# Side-chain swaps in a nanobody designed against ribosomal protein S9

A glutamine on a helix of archaeal 30S ribosomal protein S9 lay at the centre of the site studied here, among hydrophobic neighbours and with charged residues farther out. The binder was a 116-residue nanobody (VHH). All structures and effects came from computation, and none was measured experimentally.

Target sequence: MAKKTGKDTISTGKKKTATARASFKEGKGEVRINSHPLEQWGSDYERGIIMEPLQIAQSYISNCDISVNVIGGGRMGQAVATRTAIARGIYKWSKNNEKLRQAFLEYDNKLLAGDSRLKEACKPGRSKARARRQKSYR

Starting nanobody: QVQLQESGGGLVQAGGSLRLSCVASGRTVSNDTMVWFRQAPGKERKFVAAILLKVRFYAESVKGRFTISRDNAKNTVHLQMNSLKPEDTAVYYCHSIYLLDGEEYWGKGTQVTVSS

Here is the predicted structure of the unmutated complex.
Amino acid sequence: MAKKTGKDTISTGKKKTATARASFKEGKGEVRINSHPLEQWGSDYERGIIMEPLQIAQSYISNCDISVNVIGGGRMGQAVATRTAIARGIYKWSKNNEKLRQAFLEYDNKLLAGDSRLKEACKPGRSKARARRQKSYR
Amino acid sequence: QVQLQESGGGLVQAGGSLRLSCVASGRTVSNDTMVWFRQAPGKERKFVAAILLKVRFYAESVKGRFTISRDNAKNTVHLQMNSLKPEDTAVYYCHSIYLLDGEEYWGKGTQVTVSS
């Protein structure tokens, strides 16, 4: 029997009472939340929140399937918790890739939740990217 | 550098269908977010549809009628447009976004005209 050489990646995210746990495995770029494809989960706005780390990190996860279980809170809290879990998990999946970490921080330092609110005071000028993060996809 | 070339536009009667294609060259865009925008004369460009990995987004005005898809082997993105209406008349632009490196590119557009 051939031994698996892959490594499961697991991450968490929280927003108020919402808690998300994401798991990562080799795959074809599928994303599921509570067993639903991301396309079918929530509103367009809520999906857009979750898409932020995915859009930044596409090259790191095209061969990865992401499954998120999220409970608690309201739908927006669940979307934010899921976004954090996904961002943290992609970072781990990339083996702590520094280029990816910087891209996440430059976009929105809350993506990783542990990097504080420095971007509000000292952000490098990524306001245009955040200002264009609207209900419609860019 | 990425170059995007749209094709498949034309004149069609209301209720008809068209299939747009956007072929990318210069590099593989399989890891880009690919977007279709449209612009009617005198109006600003408006979002139509996007594809990121296997996830697809649509403007409310086209949901159920338009389908975006990607063929990574041909470095191509498609927009299947069904049940076309005169208000779908516009120049349709393909747009690629590779946010990790801050790269964005636009195609030159293809005209779609839907007659009554």

Residues were numbered sequentially along each chain, not by an antibody scheme. In the starting model, the nanobody's CDR1 and CDR2 loops converged on that glutamine, target Q58. CDR2 also covered target M51 and reached E39, while CDR3 ran across target Q55, I56, S59 and Y60 towards K99. Every swap was made in the binder, and each step was built on and compared with the best design so far.

## Step 1: L53P/D101E

Binder L53 in CDR2 rested against target Q58, I61 and S62, and binder D101 in CDR3 formed a salt bridge with target K99. With both swapped, predicted binding was much weaker, and the pair was dropped. No reliable pose emerged. Proline restricts the backbone and glutamate moves the charge outward, so either could have disturbed the fit.

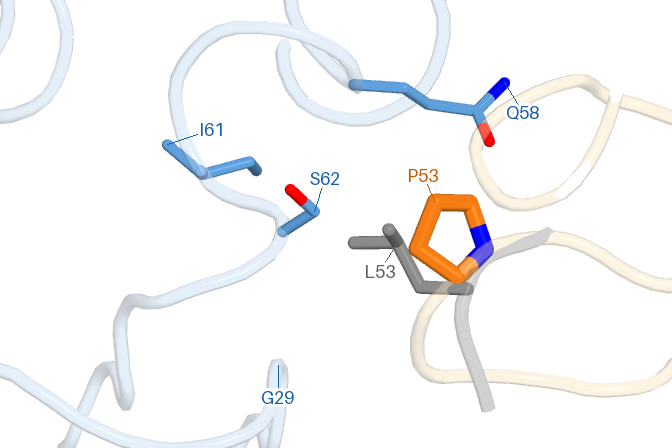
L53P laid onto the earlier pose near target Q58, I61 and S62, with the old side chain gray, the new one orange and target residues blue. Here and below, any dashes link polar atoms that lie close in one sampled model; a bond that most other predictions lack is treated as absent in the text.

## Step 2: L52F

Binder L52 in CDR2 sat among target M51, L54, Q55 and Q58. Phenylalanine here was predicted to be very damaging, and leucine stayed. The variant could not be placed with confidence. Both side chains are hydrophobic, which suggested a problem of shape: a rigid ring may not fit where the smaller leucine nestled against the helix.

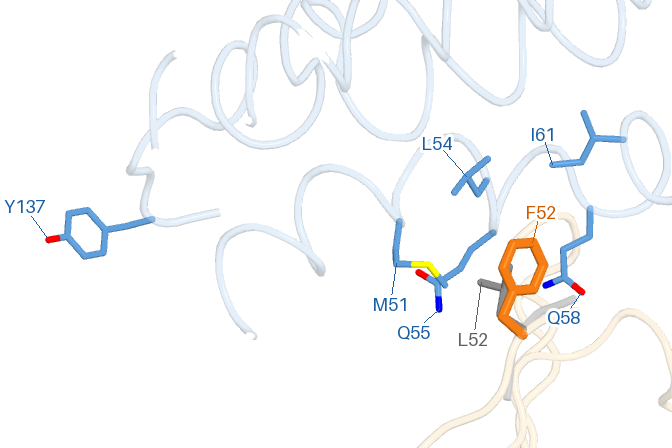
L52F beside target M51, L54, Q55 and Q58.

## Step 3: F57M

The ring of binder F57 in CDR2 lay against target R47 and M51. The swap was predicted to be tolerated but brought no clear gain, so it was not adopted. Methionine kept the contact with target M51 and lost the one with R47. A flexible hydrophobic side chain apparently served as well as a ring.

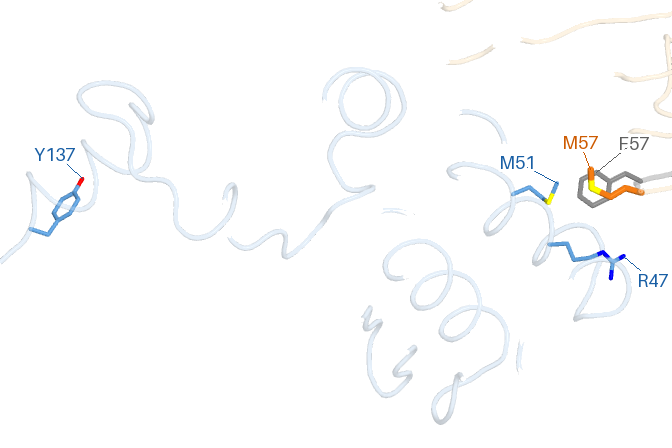
F57M with target R47 and M51.

## Step 4: N31D/V35A

In CDR1, binder N31 touched target Q58 and S59, whereas binder V35 had no lasting target contact. The double swap ranked far worse and was discarded. Its pose was too uncertain to interpret. Aspartate may have put an unpartnered charge against the helix, or alanine may have weakened the nanobody's own packing.

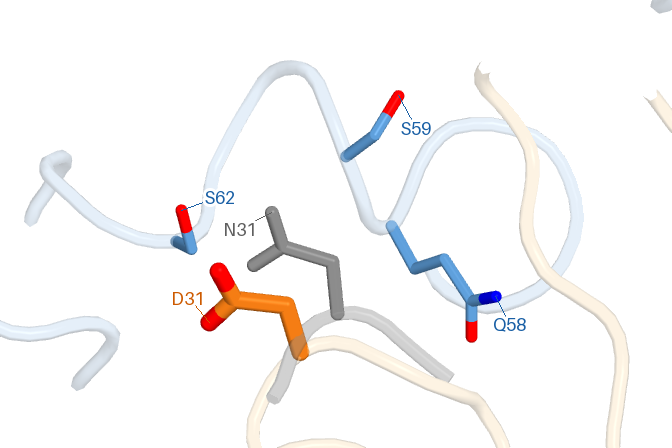
N31D near target Q58, S59 and S62.

## Step 5: M34I/L99I

Binder M34 in CDR1 made no regular contact with the target, and binder L99 in CDR3 packed against target Q55 and I56. Together the swaps were predicted to be very harmful, and neither was kept. No dependable complex was obtained. Isoleucine branches close to the backbone, so it can strain a tight space even when it preserves hydrophobicity, but the responsible position remained unknown.

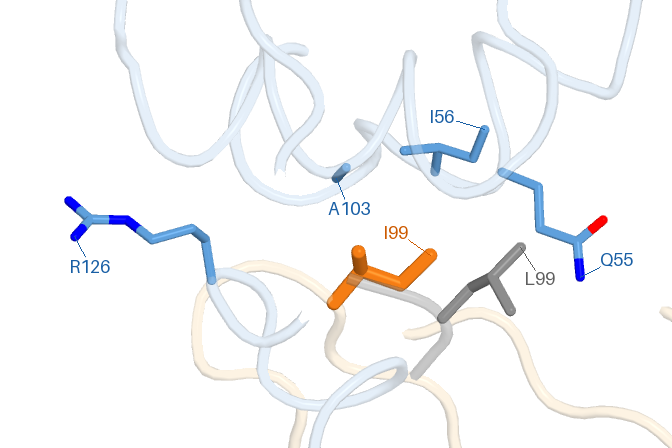
L99I next to target Q55 and I56.

## Step 6: G102K

Binder G102 in CDR3 had no side chain and no persistent target contact. With lysine there, predicted binding was stronger, and this variant became the best design so far. Binder K102 formed a salt bridge with target E106. The gain probably came from its long, positively charged side chain reaching an acidic residue at the edge of the site without displacing an existing contact.

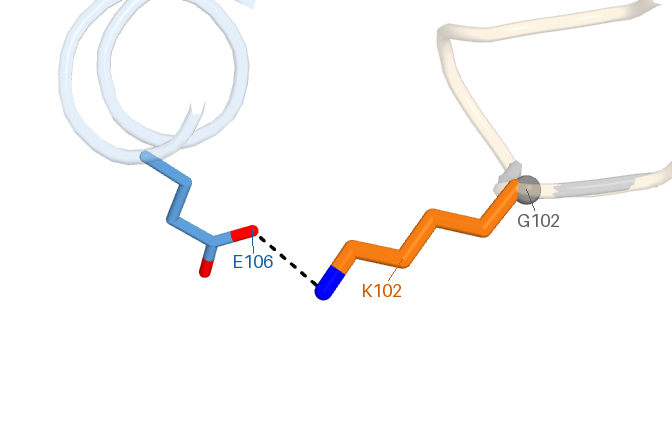
G102K and target E106.

## Step 7: N31F/L52Y

Aromatic rings replaced binder N31, which lay on target Q58 and S59, and binder L52, which lay on target M51, L54, Q55 and Q58. The result ranked far below the G102K design and was set aside. No credible pose was found. Tyrosine plausibly crowded position 52 as phenylalanine seemed to in step 2, although the ring at position 31 could also have contributed.

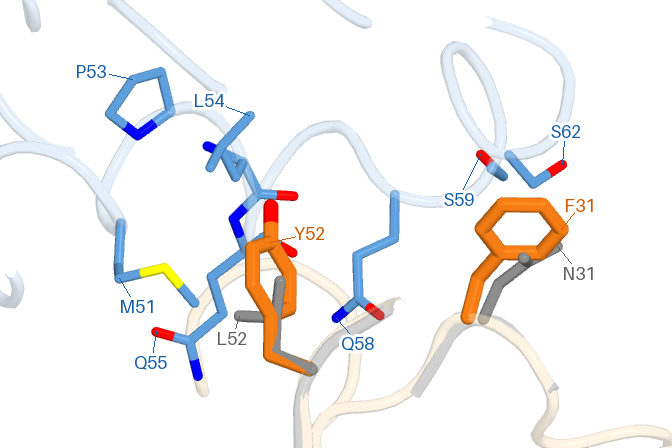
N31F/L52Y superimposed on the earlier pose, with target M51, L54, Q55, Q58 and S59.

## Step 8: L52F

This swap was made again, now with G102K present, at the binder leucine enclosed by target M51, L54, Q55 and Q58. Predicted binding fell sharply, and L52 was retained. The model again failed to settle on a pose. The salt bridge gained at the periphery apparently could not offset a poor fit at the centre.

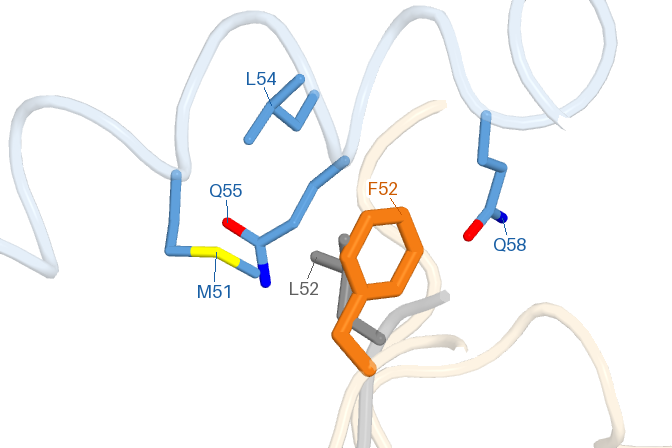
L52F among target M51, L54, Q55 and Q58.

## Step 9: L53A

Binder L53, which covered target Q58, I61 and S62, was shortened to alanine. The swap was predicted to be highly damaging and was not carried forward. It left no trustworthy binding arrangement. A methyl group was probably too short to reach target I61 and bury the same surface. Loss of that leucine packing may also have contributed in step 1.

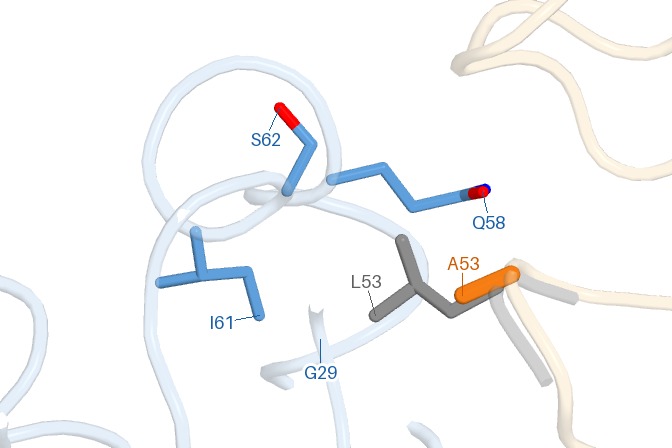
L53A placed on the earlier pose, facing target Q58, I61 and S62.

## Step 10: I97L/L99D

In CDR3, binder I97 only grazed target Q55, while binder L99 lay against target Q55 and I56. This combination ranked much worse and was abandoned. Its placement on the target was unresolved. Aspartate was the likelier cause, since burying a charge against an isoleucine costs hydration and gains no partner, but the two swaps were not tested separately.

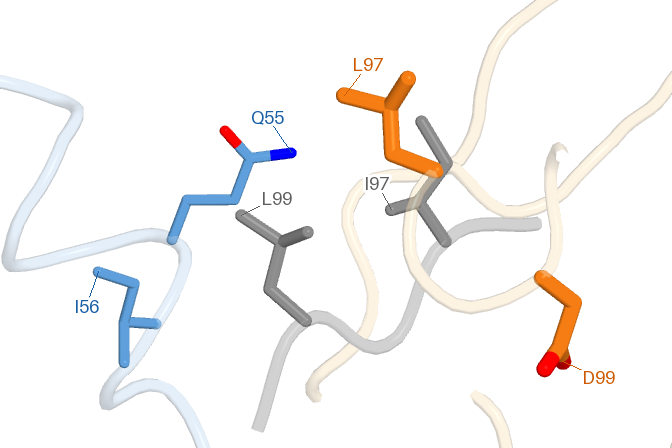
I97L/L99D overlaid on the earlier pose beside target Q55 and I56.

## Step 11: L52F/L53I

Both adjacent CDR2 leucines were swapped. Binder L52 had contacted target M51, L54, Q55 and Q58, and binder L53 had contacted target Q58, I61 and S62. Predicted binding was far weaker, so both leucines stayed. No convincing pose remained. Because L52F alone had done the same, the step revealed little about isoleucine at position 53, except that it did not rescue the ring.

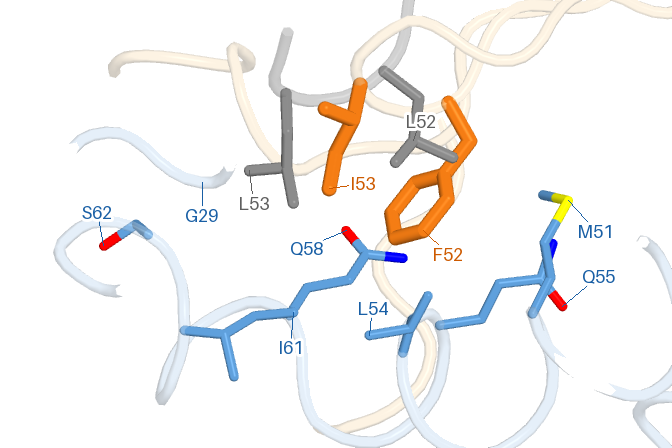
L52F/L53I with target M51, L54, Q55, Q58, I61 and S62.

## Step 12: D32E/R56K

Binder D32 in CDR1 brushed target Q58, and binder R56 in CDR2 made a salt bridge with target E39. The pair was predicted to be strongly harmful and was rejected. The complex could not be modelled reliably, even though both charges were preserved. Lysine lacks arginine's broad hydrogen-bonding group and glutamate is longer than aspartate, so geometry at either position may have mattered.

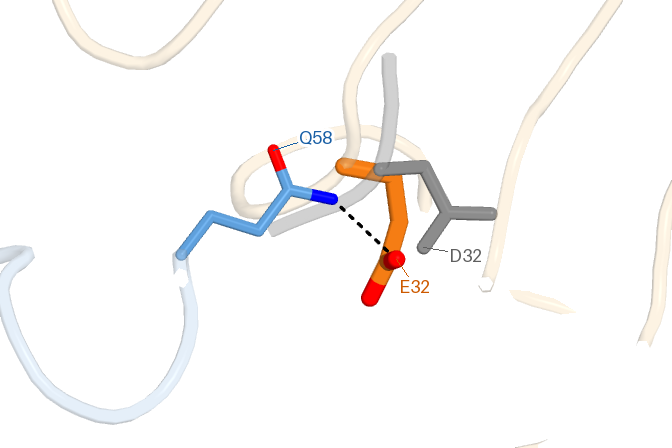
D32E near target Q58.

## Step 13: N31F

Binder N31, in contact with target Q58 and S59, was now swapped on its own. The variant ranked far worse, and asparagine was kept. Binder F31 still packed on both residues, also reached target S62, and made a backbone hydrogen bond to target Q58. These contacts did not explain the decline, although a large hydrophobic ring may have been a poor match for so polar a patch.

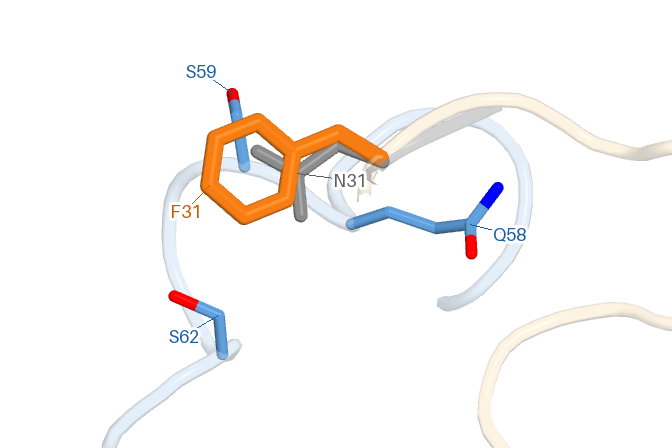
N31F against target Q58, S59 and S62.

## Step 14: D32S

Serine replaced binder D32, which had only a marginal contact with target Q58. Predicted binding weakened greatly, and the swap was discarded. Binder S32 touched target Q58 just as lightly, but neighbouring binder N31 lost its packing on that glutamine. The aspartate may therefore have acted indirectly, by holding CDR1 in shape, a role that glutamate might also have disturbed in step 12.

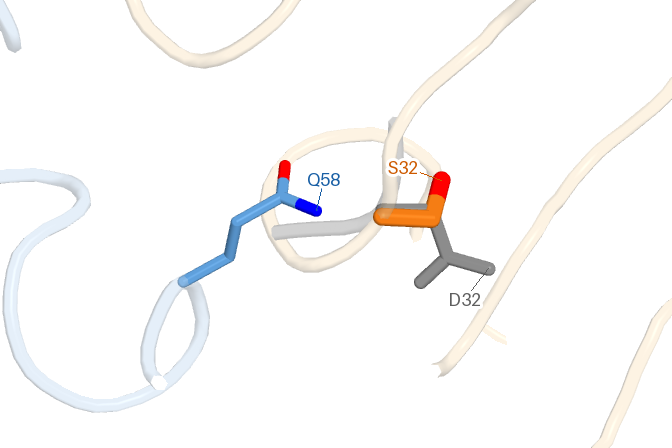
D32S near target Q58, with the old binder laid onto the new pose.

## Step 15: Y98W

Binder Y98 in CDR3 formed a hydrogen bond with target S59. Tryptophan was predicted to be severely damaging, so tyrosine remained. Binder W98 packed on target S59 without the hydrogen bond, while binder D32 and T33 gained backbone hydrogen bonds to target Q58. Those additions apparently did not compensate for losing the tyrosine hydroxyl or accommodating a larger ring.

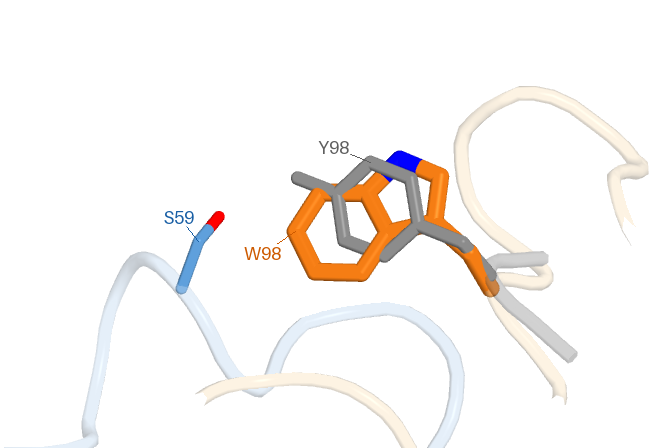
Y98W and target S59.

## Step 16: L100G

Binder L100 in CDR3 leaned on target Y60 and K99. Removing its side chain gave a far worse ranking, and the swap was not kept. No well-defined pose survived. The leucine had probably covered the tyrosine ring and the hydrocarbon stem of the lysine, whereas glycine offered no such surface and may also have loosened the loop.

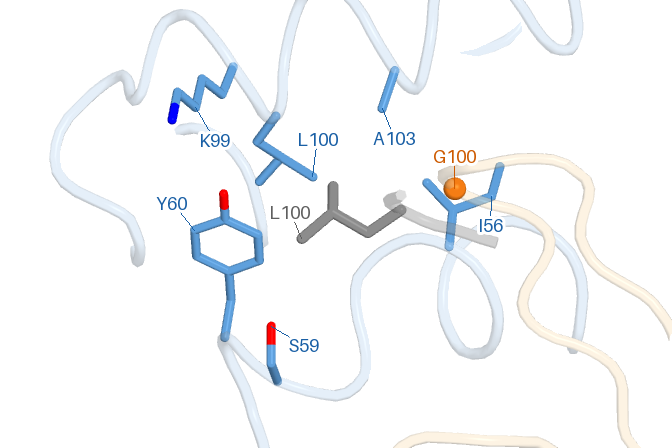
L100G with target I56, Y60, K99 and L100.

## Step 17: K54R/F57M

In CDR2, binder K54 touched target K28, and binder F57 rested on target R47 and M51. The pair was predicted to be advantageous and was adopted. Binder R54 packed on target G29 as well as K28, and binder M57 touched only target M51. Arginine's flat end group may have lain better along this target loop. F57M had been neutral in step 3, which pointed to K54R, but that swap was never tested alone and the two may have cooperated.

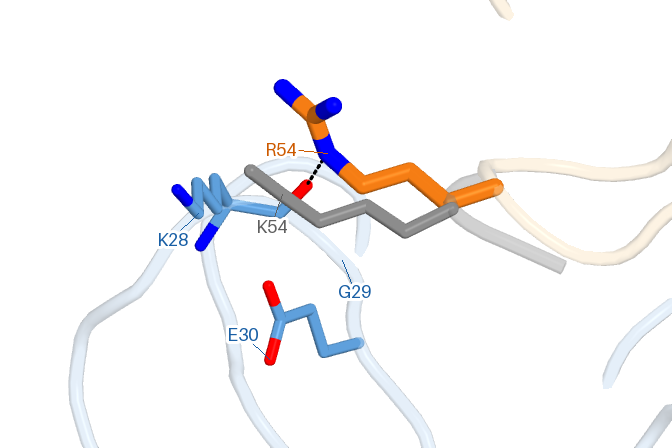
K54R beside target K28, G29 and E30.

## The final design and what the target wanted

The best design overall carried K54R/F57M/G102K. It ranked far better than the starting nanobody, although its predicted interface was only moderately confident.

Final nanobody: QVQLQESGGGLVQAGGSLRLSCVASGRTVSNDTMVWFRQAPGKERKFVAAILLRVRMYAESVKGRFTISRDNAKNTVHLQMNSLKPEDTAVYYCHSIYLLDKEEYWGKGTQVTVSS

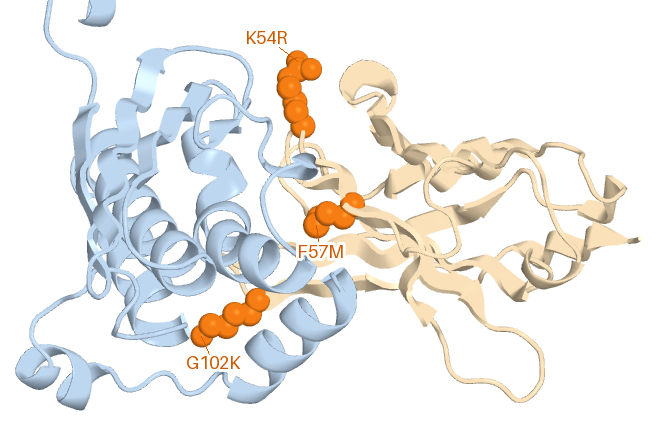
The whole final complex, with the target pale blue, the binder pale orange and the side chains that differ from the start shown as orange spheres.

The predictions favored close hydrophobic packing around target Q58. Binder L52 lay over target M51 and L54, binder L53 reached target I61, and binder L100 covered target Y60 and K99, with leucine preferred to every alternative tried. Binder L99 on target I56 appeared similar, though it was changed only in pairs. The polar surface at target Q58 and S59 favored the small amide of binder N31, the likely loop support of binder D32 and the hydrogen-bonding ring of binder Y98.

The gains came at the rim, from lysine at binder position 102 opposite target E106 and from the pairing of binder R54 on the target K28 loop with binder M57 on target M51. The final model also retained salt bridges from binder R56 to target E39 and from binder D101 to target K99, though neither was tested alone.

The predictions argued against aromatic rings at binder positions 31 and 52, tryptophan at 98, and trimming the side chains at 32, 53 or 100. Overall, they favored leaving the closely fitted centre intact and extending the interface with long side chains at its edges.